A binder at this site on the host attachment protein from Bacteroidota has to satisfy two kinds of chemistry at once. Aliphatic and aromatic side chains offer surface to bury, but they lie among charged residues and backbone groups that need a polar partner if they give up their water. The binder here is a nanobody, numbered sequentially along its chain rather than by an antibody scheme, and the target is numbered likewise.

Target sequence: MTRNMGIWIDGSKAVIIELNGDEAIIQEVLANVDYRERIPGEGKNAAGFGNQYFDMEHRKEHRIQDQRKHFLDNVRTHALSADQLVVFGPAGTKTELEKMFRLDHIMAGKLLAVHTAPVMTHNQMTAWIRKYFKNTHVEL

Starting nanobody: EVQLVESGGGLVQTGDSLRLSCAASGSDISSLLMAWFRQAPGKQRELVARVGASGNTKYADFAKVRFTISRDTAKQTVYLQMSSLRPEDTAVYYCAVVELFDDYWGQGTQVTVSS

Predicted starting complex, target first:
Amino acid sequence: MTRNMGIWIDGSKAVIIELNGDEAIIQEVLANVDYRERIPGEGKNAAGFGNQYFDMEHRKEHRIQDQRKHFLDNVRTHALSADQLVVFGPAGTKTELEKMFRLDHIMAGKLLAVHTAPVMTHNQMTAWIRKYFKNTHVEL
Amino acid sequence: EVQLVESGGGLVQTGDSLRLSCAASGSDISSLLMAWFRQAPGKQRELVARVGASGNTKYADFAKVRFTISRDTAKQTVYLQMSSLRPEDTAVYYCAVVELFDDYWGQGTQVTVSS
């Protein structure tokens, strides 16, 4: 039996839906990315702190990139069981996931398509994924 | 909205080769699942081959040995290379893409294989 999977993803979460006959198995993976700045002594006068602010911005950017990578790696781990998968979502996170999957020799063989999609309910996601895989009826 | 235009069909003889082309416009196909279908008179439309976003391919059993699907994302074009053609390959061949809520189809191109 082919394991068909859909991944709806945005900046805050991924909803991973595996089709199992008439049933769908749904898992959520949260993106625990903290975009807040961690600056000691809020309210400091920014004049004269140019190098200090530069260092803080670089540390913040590095932390955010690490957290996003961890999120996408976690999505990959949940998707390893799929034989075929489709990715969809409203913004740029789906494109980041696509880039990661294309460079991954295991995941690249599974990726069928990446689509722009709005925010959707779990029922809407499931219905779309069932229709999508019905339209691609070639048994593996 | 994607628009698809097939070309390259025609009348050929058993054993010949033929390359079908599907030109896409209106959207970037590099991240989309593209497919070739065919429909012979009086028969249901059937999948021939598909190619996914990463270049991964799948074929119907009748096509696995004789047909090759490929794409050129720079030209926004999908190809079906058909070899060792047989009279039973006679059909209208359609290019298709699956979008979020709708499928898009080309007009079709006729392939006729004479004995």
């Amino acid at each position: 039996m082919t394991r068909n999977m859909g991944i709806w993803i945005d900046g805050s979460k991924a909803v991973i839906i595996e089709l199992n006959g008439d049933e769908a198995i749904i898992q959520e993976v949260l993106a625990n990315v903290d975009y807040r700045e961690r600056i000691p002594g809020e309210g400091k006068n920014a004049a004269g702190f140019g190098n200090q602010y530069f260092d803080m911005e670089h540390r913040k950017e590095h932390r955010i990139q690490d957290q996003r990578k961890h999120f996408l790696d976690n999505v990959r781990t949940h998707a390893l069981s799929a034989d075929q998968l489709v990715v969809f979502g409203p913004a740029g996170t789906k494109t980041e996931l696509e880039k990661m999957f294309r460079l991954d020799h295991i995941m690249a063989g599974k990726l069928l398509a990446v689509h722009t999609a709005p925010v959707m309910t779990h029922n809407q996601m499931t219905a779309w994924i069932r229709k999508y895989f019905k339209n691609t009826h070639v048994e593996l | 909205e994607v628009q698809l235009v097939e070309s390259g069909g025609g009348l050929v003889q058993t054993g010949d080769s033929l390359r079908l082309s599907c030109a896409a416009s209106g959207s970037d196909i590099s991240s989309l699942l593209m497919a070739w279908f065919r429909q012979a008179p009086g028969k249901q439309r059937e999948l021939v081959a598909r190619v996914g976003a990463s270049g991964n391919t799948k074929y119907a059993d009748f096509a696995k040995v004789r047909f090759t699907i490929s794409r050129d994302t720079a030209k926004q074009t999908v190809y079906l290379q058909m070899s060792s053609l047989r009279p039973e390959d006679t059909a209208v061949y359609y290019c298709a893409v699956v979008e979020l809520f709708d499928d898009y189809w080309g007009q079709g191109t006729q392939v006729t294989v004479s004995s």

All structures and outcomes here are computed, and no experiment supports them.

In the starting model, the nanobody's S31 and A53 make backbone-to-backbone hydrogen bonds with target V114 and L112. CDR2 lies along the target's A108 to L112 stretch, and CDR3 rests against the helix bearing target W128 and Y132. Each step mutates the reference, the best design so far, which is initially this one.

## Step 1: A53Y

With A53Y in CDR2, computed binding goes down, and the reference stays. The alanine sits against target L111, its backbone hydrogen-bonded to target R102 and L112. Tyrosine still contacts all of these and adds a hydrogen bond to target E98, but the nanobody's S31 loses its own bond to E98, and S30 its bond to R102. The ring seems to gain contacts at its neighbours' expense.

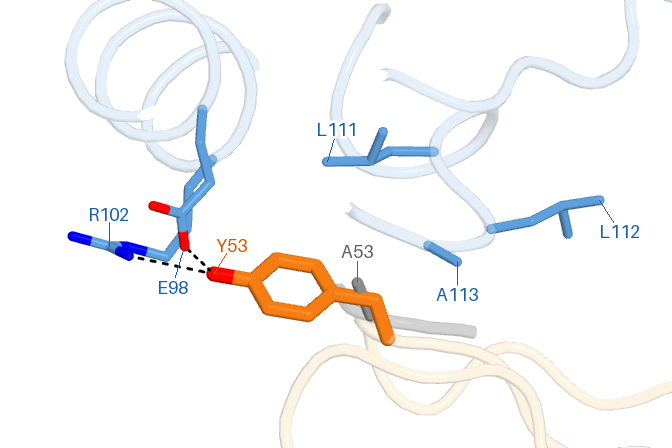
A53Y near target E98, R102 and L111, with the old side chain gray, the new one orange and target residues blue. Each close-up shows one of several predicted models, with close polar atoms joined by dashes; the text goes by what most predictions agree on, which may be fewer bonds.

## Step 2: R50L

R50L, also in CDR2, gives a far poorer predicted binder and is dropped. The arginine donates a hydrogen bond to target Q84, which leucine cannot do, and the model no longer places the nanobody reliably. The long, polar side chain probably helps anchor this edge.

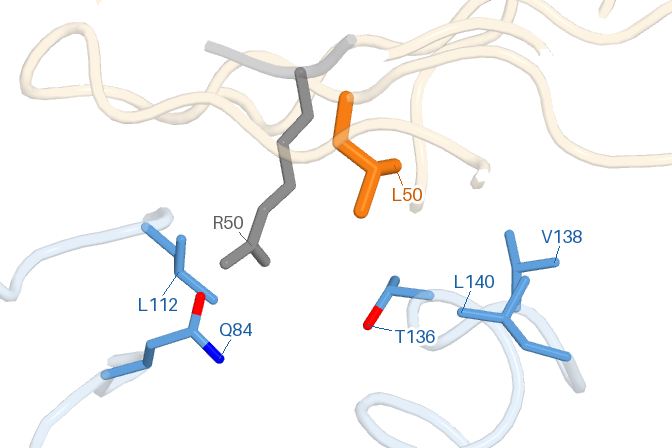
R50L with target Q84, L112 and V138.

## Step 3: L100E

The modelled interface deteriorates sharply with L100E in CDR3. Leucine lies against target A117 and W128, with a backbone hydrogen bond to the latter. The glutamate variant finds no dependable binding mode, plausibly because a carboxylate is costly to bury against that nonpolar surface.

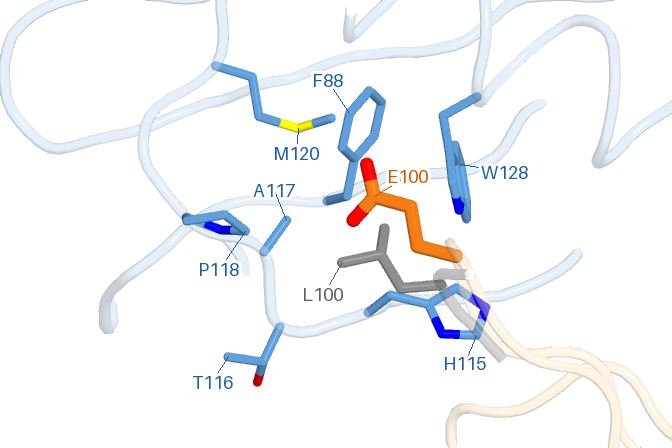
L100E laid onto the earlier design's pose, near target A117 and W128.

## Step 4: L33F

L33F in CDR1 comes out far behind in the prediction. Leucine only grazes target L112, A113 and Y132, which might suggest a gap to fill, yet with phenylalanine the docking becomes uncertain. The space may be too tight for a rigid ring.

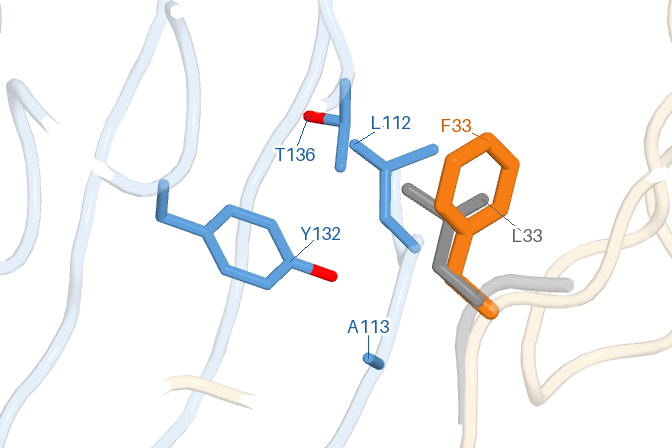
L33F with target L112, A113 and Y132.

## Step 5: F101D

F101D in CDR3 makes a better predicted binder and becomes the reference. Phenylalanine leans on target W128, whereas aspartate gives that up and just reaches target K131. A negative charge near the lysine may suit this spot better than a ring, although no salt bridge is modelled at this stage.

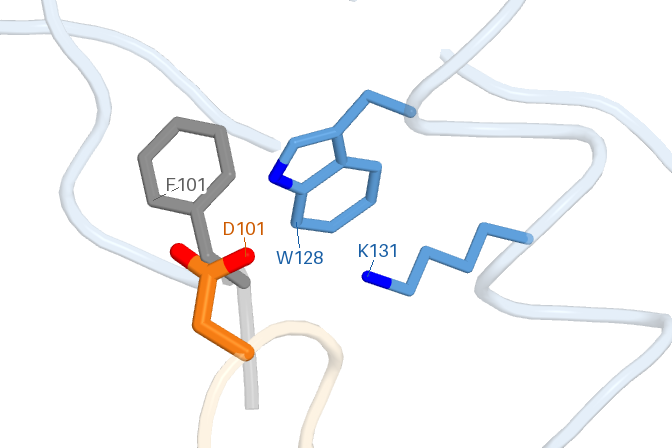
F101D with target W128 and K131.

## Step 6: S30L and K58Y

Together, S30L in CDR1 and K58Y in CDR2 make the nanobody much less likely to bind, by the model. In the reference, the S30 backbone bonds to target R102, while K58 hydrogen-bonds to target Q84 and lies against L140. The variant has no trustworthy placement, and either mutation or both could be responsible.

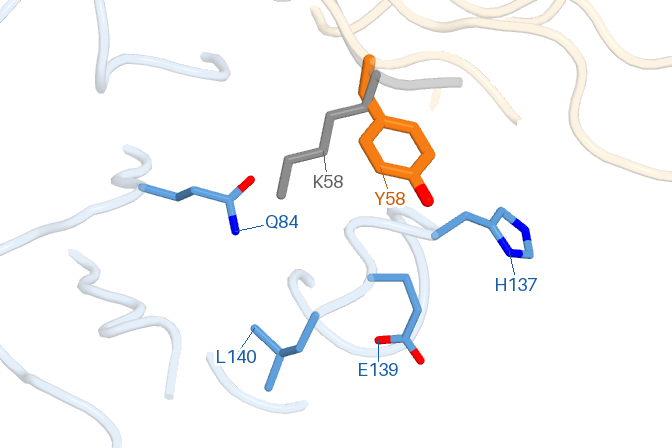
K58Y with target Q84 and L140.

## Step 7: S30G and S54W

Computed binding falls with S30G in CDR1 and S54W in CDR2, so neither is kept. S54 nestles against target A108 and bonds to its backbone; tryptophan instead spreads over target E98, R102 and L111. Glycine at 30 has no lasting contact, and the nanobody's backbone bonds to R102 from both 30 and 53 disappear. The new surface apparently fails to repay those losses, though the two mutations cannot be separated.

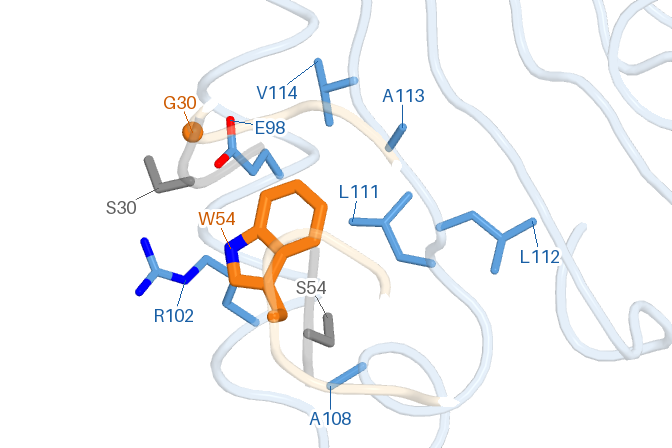
S54W and S30G with target E98, R102, A108 and L111.

## Step 8: L32P

L32P in CDR1 comes out behind in the prediction. Proline skims target L112 through H115 much as leucine does, so its own contacts explain little. Nearby, the nanobody's S30 trades its bond to target R102 for one to T116, suggesting that proline's constrained backbone shifts the loop.

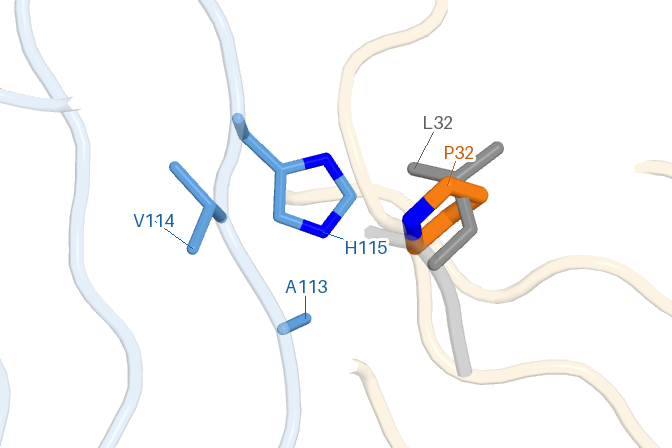
L32P with target A113, V114 and H115.

## Step 9: A53S

A53S leaves computed binding essentially unchanged, and the reference keeps alanine. Serine preserves the backbone bonds to target R102 and L112, consistent with a position that wants mainly to stay small. A salt bridge appears between the nanobody's D101 and target K131, without a net benefit.

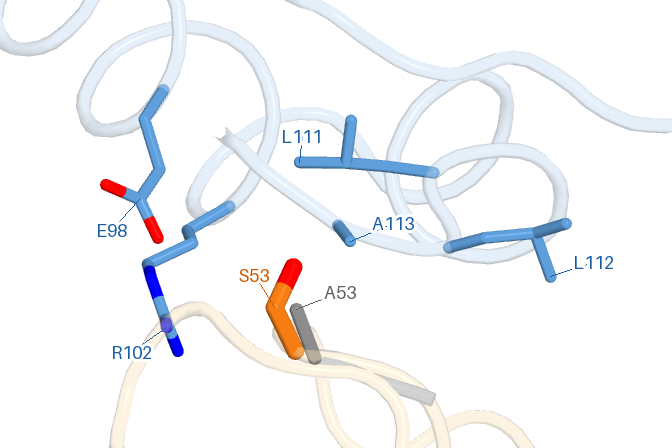
A53S with target R102, L111 and L112.

## Step 10: S54R

S54R is a much poorer predicted binder. Serine fits closely against target A108 and its backbone, while the arginine variant cannot be docked with any certainty. Bulk in this corner is a plausible cause, perhaps aggravated by a positive charge near target R102.

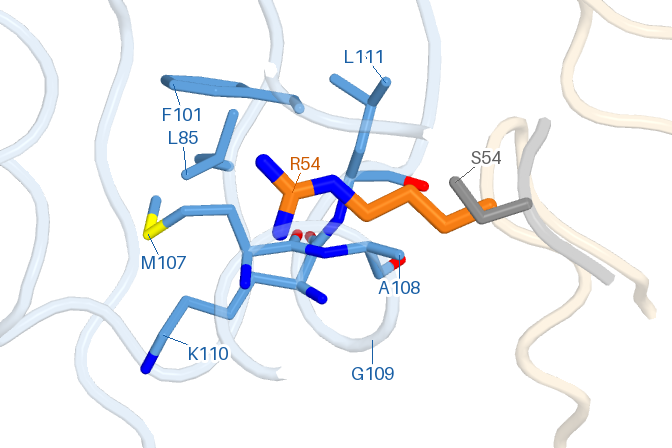
S54R laid onto the earlier design's pose, near target A108, G109 and L111.

## Step 11: E99L and L100V

With E99L and L100V in CDR3, the modelled interface improves greatly, and both enter the reference. E99 only brushes target H115, whereas L99 makes a backbone hydrogen bond to target N135. L100 contacts target W128, but the shorter valine sits against W128, K131 and Y132, and the nanobody's D101 forms a salt bridge with K131. The loop seems to seat better on the helix, though neither mutation can be credited alone.

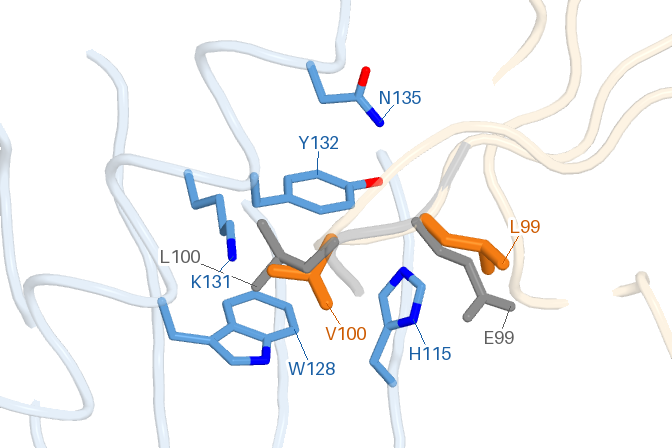
L100V and E99L with target H115, W128, K131, Y132 and N135.

## Step 12: L32G

Computed binding drops steeply with L32G. In the current reference, leucine rests against target H115; with glycine, the model settles on no reliable complex. Since proline also fares poorly here, leucine may support the shape of CDR1 as well as touching the target.

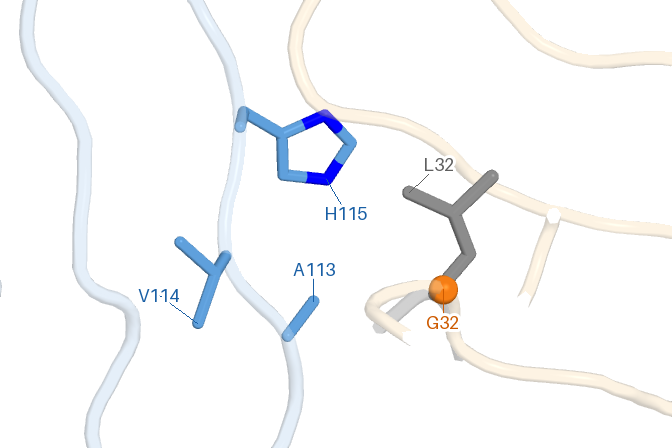
L32G laid onto the earlier design's pose, near target A113, V114 and H115.

## Step 13: D102N

D102N in CDR3 comes out about level in the prediction and is not adopted. Aspartate makes only a glancing contact with target N135, and asparagine has no persistent partner. The charge at this peripheral position appears to matter little.

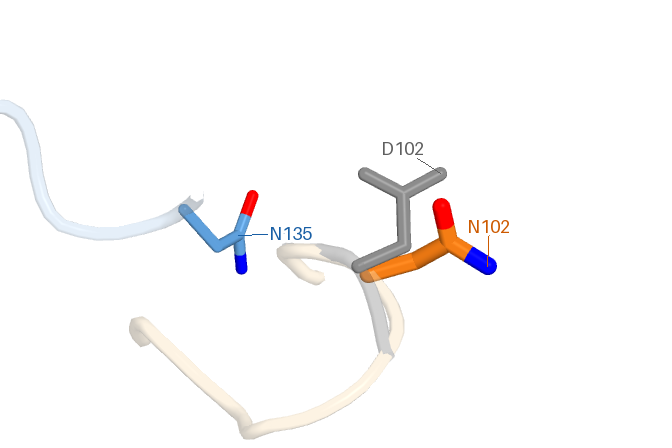
D102N with target N135.

## Step 14: A53Y and L99F

A53Y combined with L99F is far less likely to bind, by the model. F99 keeps the backbone bond to target N135 and adds contact with H115. Y53 again bonds to target E98, and again the nanobody's S31 and S30 lose their bonds to E98 and R102. That echoes step 1 and implicates the tyrosine, but the share due to L99F is unknown.

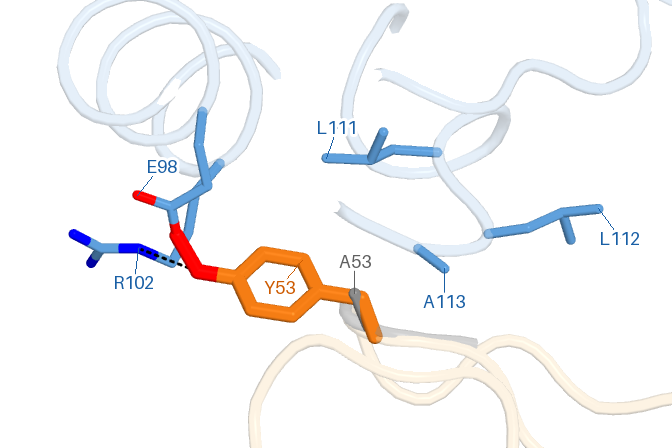
A53Y with target E98, R102 and L111.

## Step 15: S54A

Computed binding goes up with S54A, which is carried forward. In the reference, serine touches target A108 but no longer hydrogen-bonds to its backbone, and alanine keeps the same contact. The contacts therefore do not explain the gain, though shedding an unpaired hydroxyl while staying small could help.

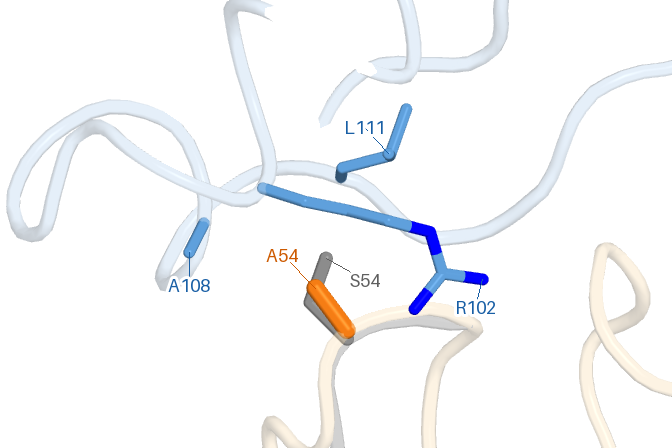
S54A with target R102, A108 and L111.

## What this target wants

The best design carries S54A, E99L, L100V and F101D. It comes out far ahead of the start in the prediction, with a confidently modelled interface.

Final nanobody: EVQLVESGGGLVQTGDSLRLSCAASGSDISSLLMAWFRQAPGKQRELVARVGAAGNTKYADFAKVRFTISRDTAKQTVYLQMSSLRPEDTAVYYCAVVLVDDDYWGQGTQVTVSS

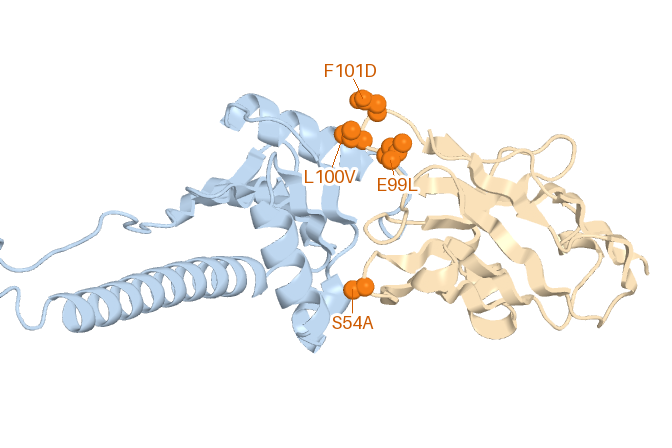
The final complex, with the target pale blue, the binder pale orange and side chains that differ from the start as orange spheres.

The predictions favor keeping the hydrogen-bond network of CDR1 and CDR2: the nanobody's S30 and A53 to target R102, S31 to E98 and V114, A53 to L112, N56 to G109, and R50 to Q84. Small side chains suit binder positions 53 (alanine or serine) and 54 (preferably alanine), and leucine is the best residue tried at 32 and 33.

In CDR3, they favor aliphatic residues at 98 to 100, with V98 and V100 against the target's W128 to Y132 helix, followed by an aspartate at 101 that can reach target K131. Position 102 accepts aspartate or asparagine. By the model, the things to avoid are bulk at 33, 53 or 54, glycine or proline at 32, leucine in place of R50, and a carboxylate at 100.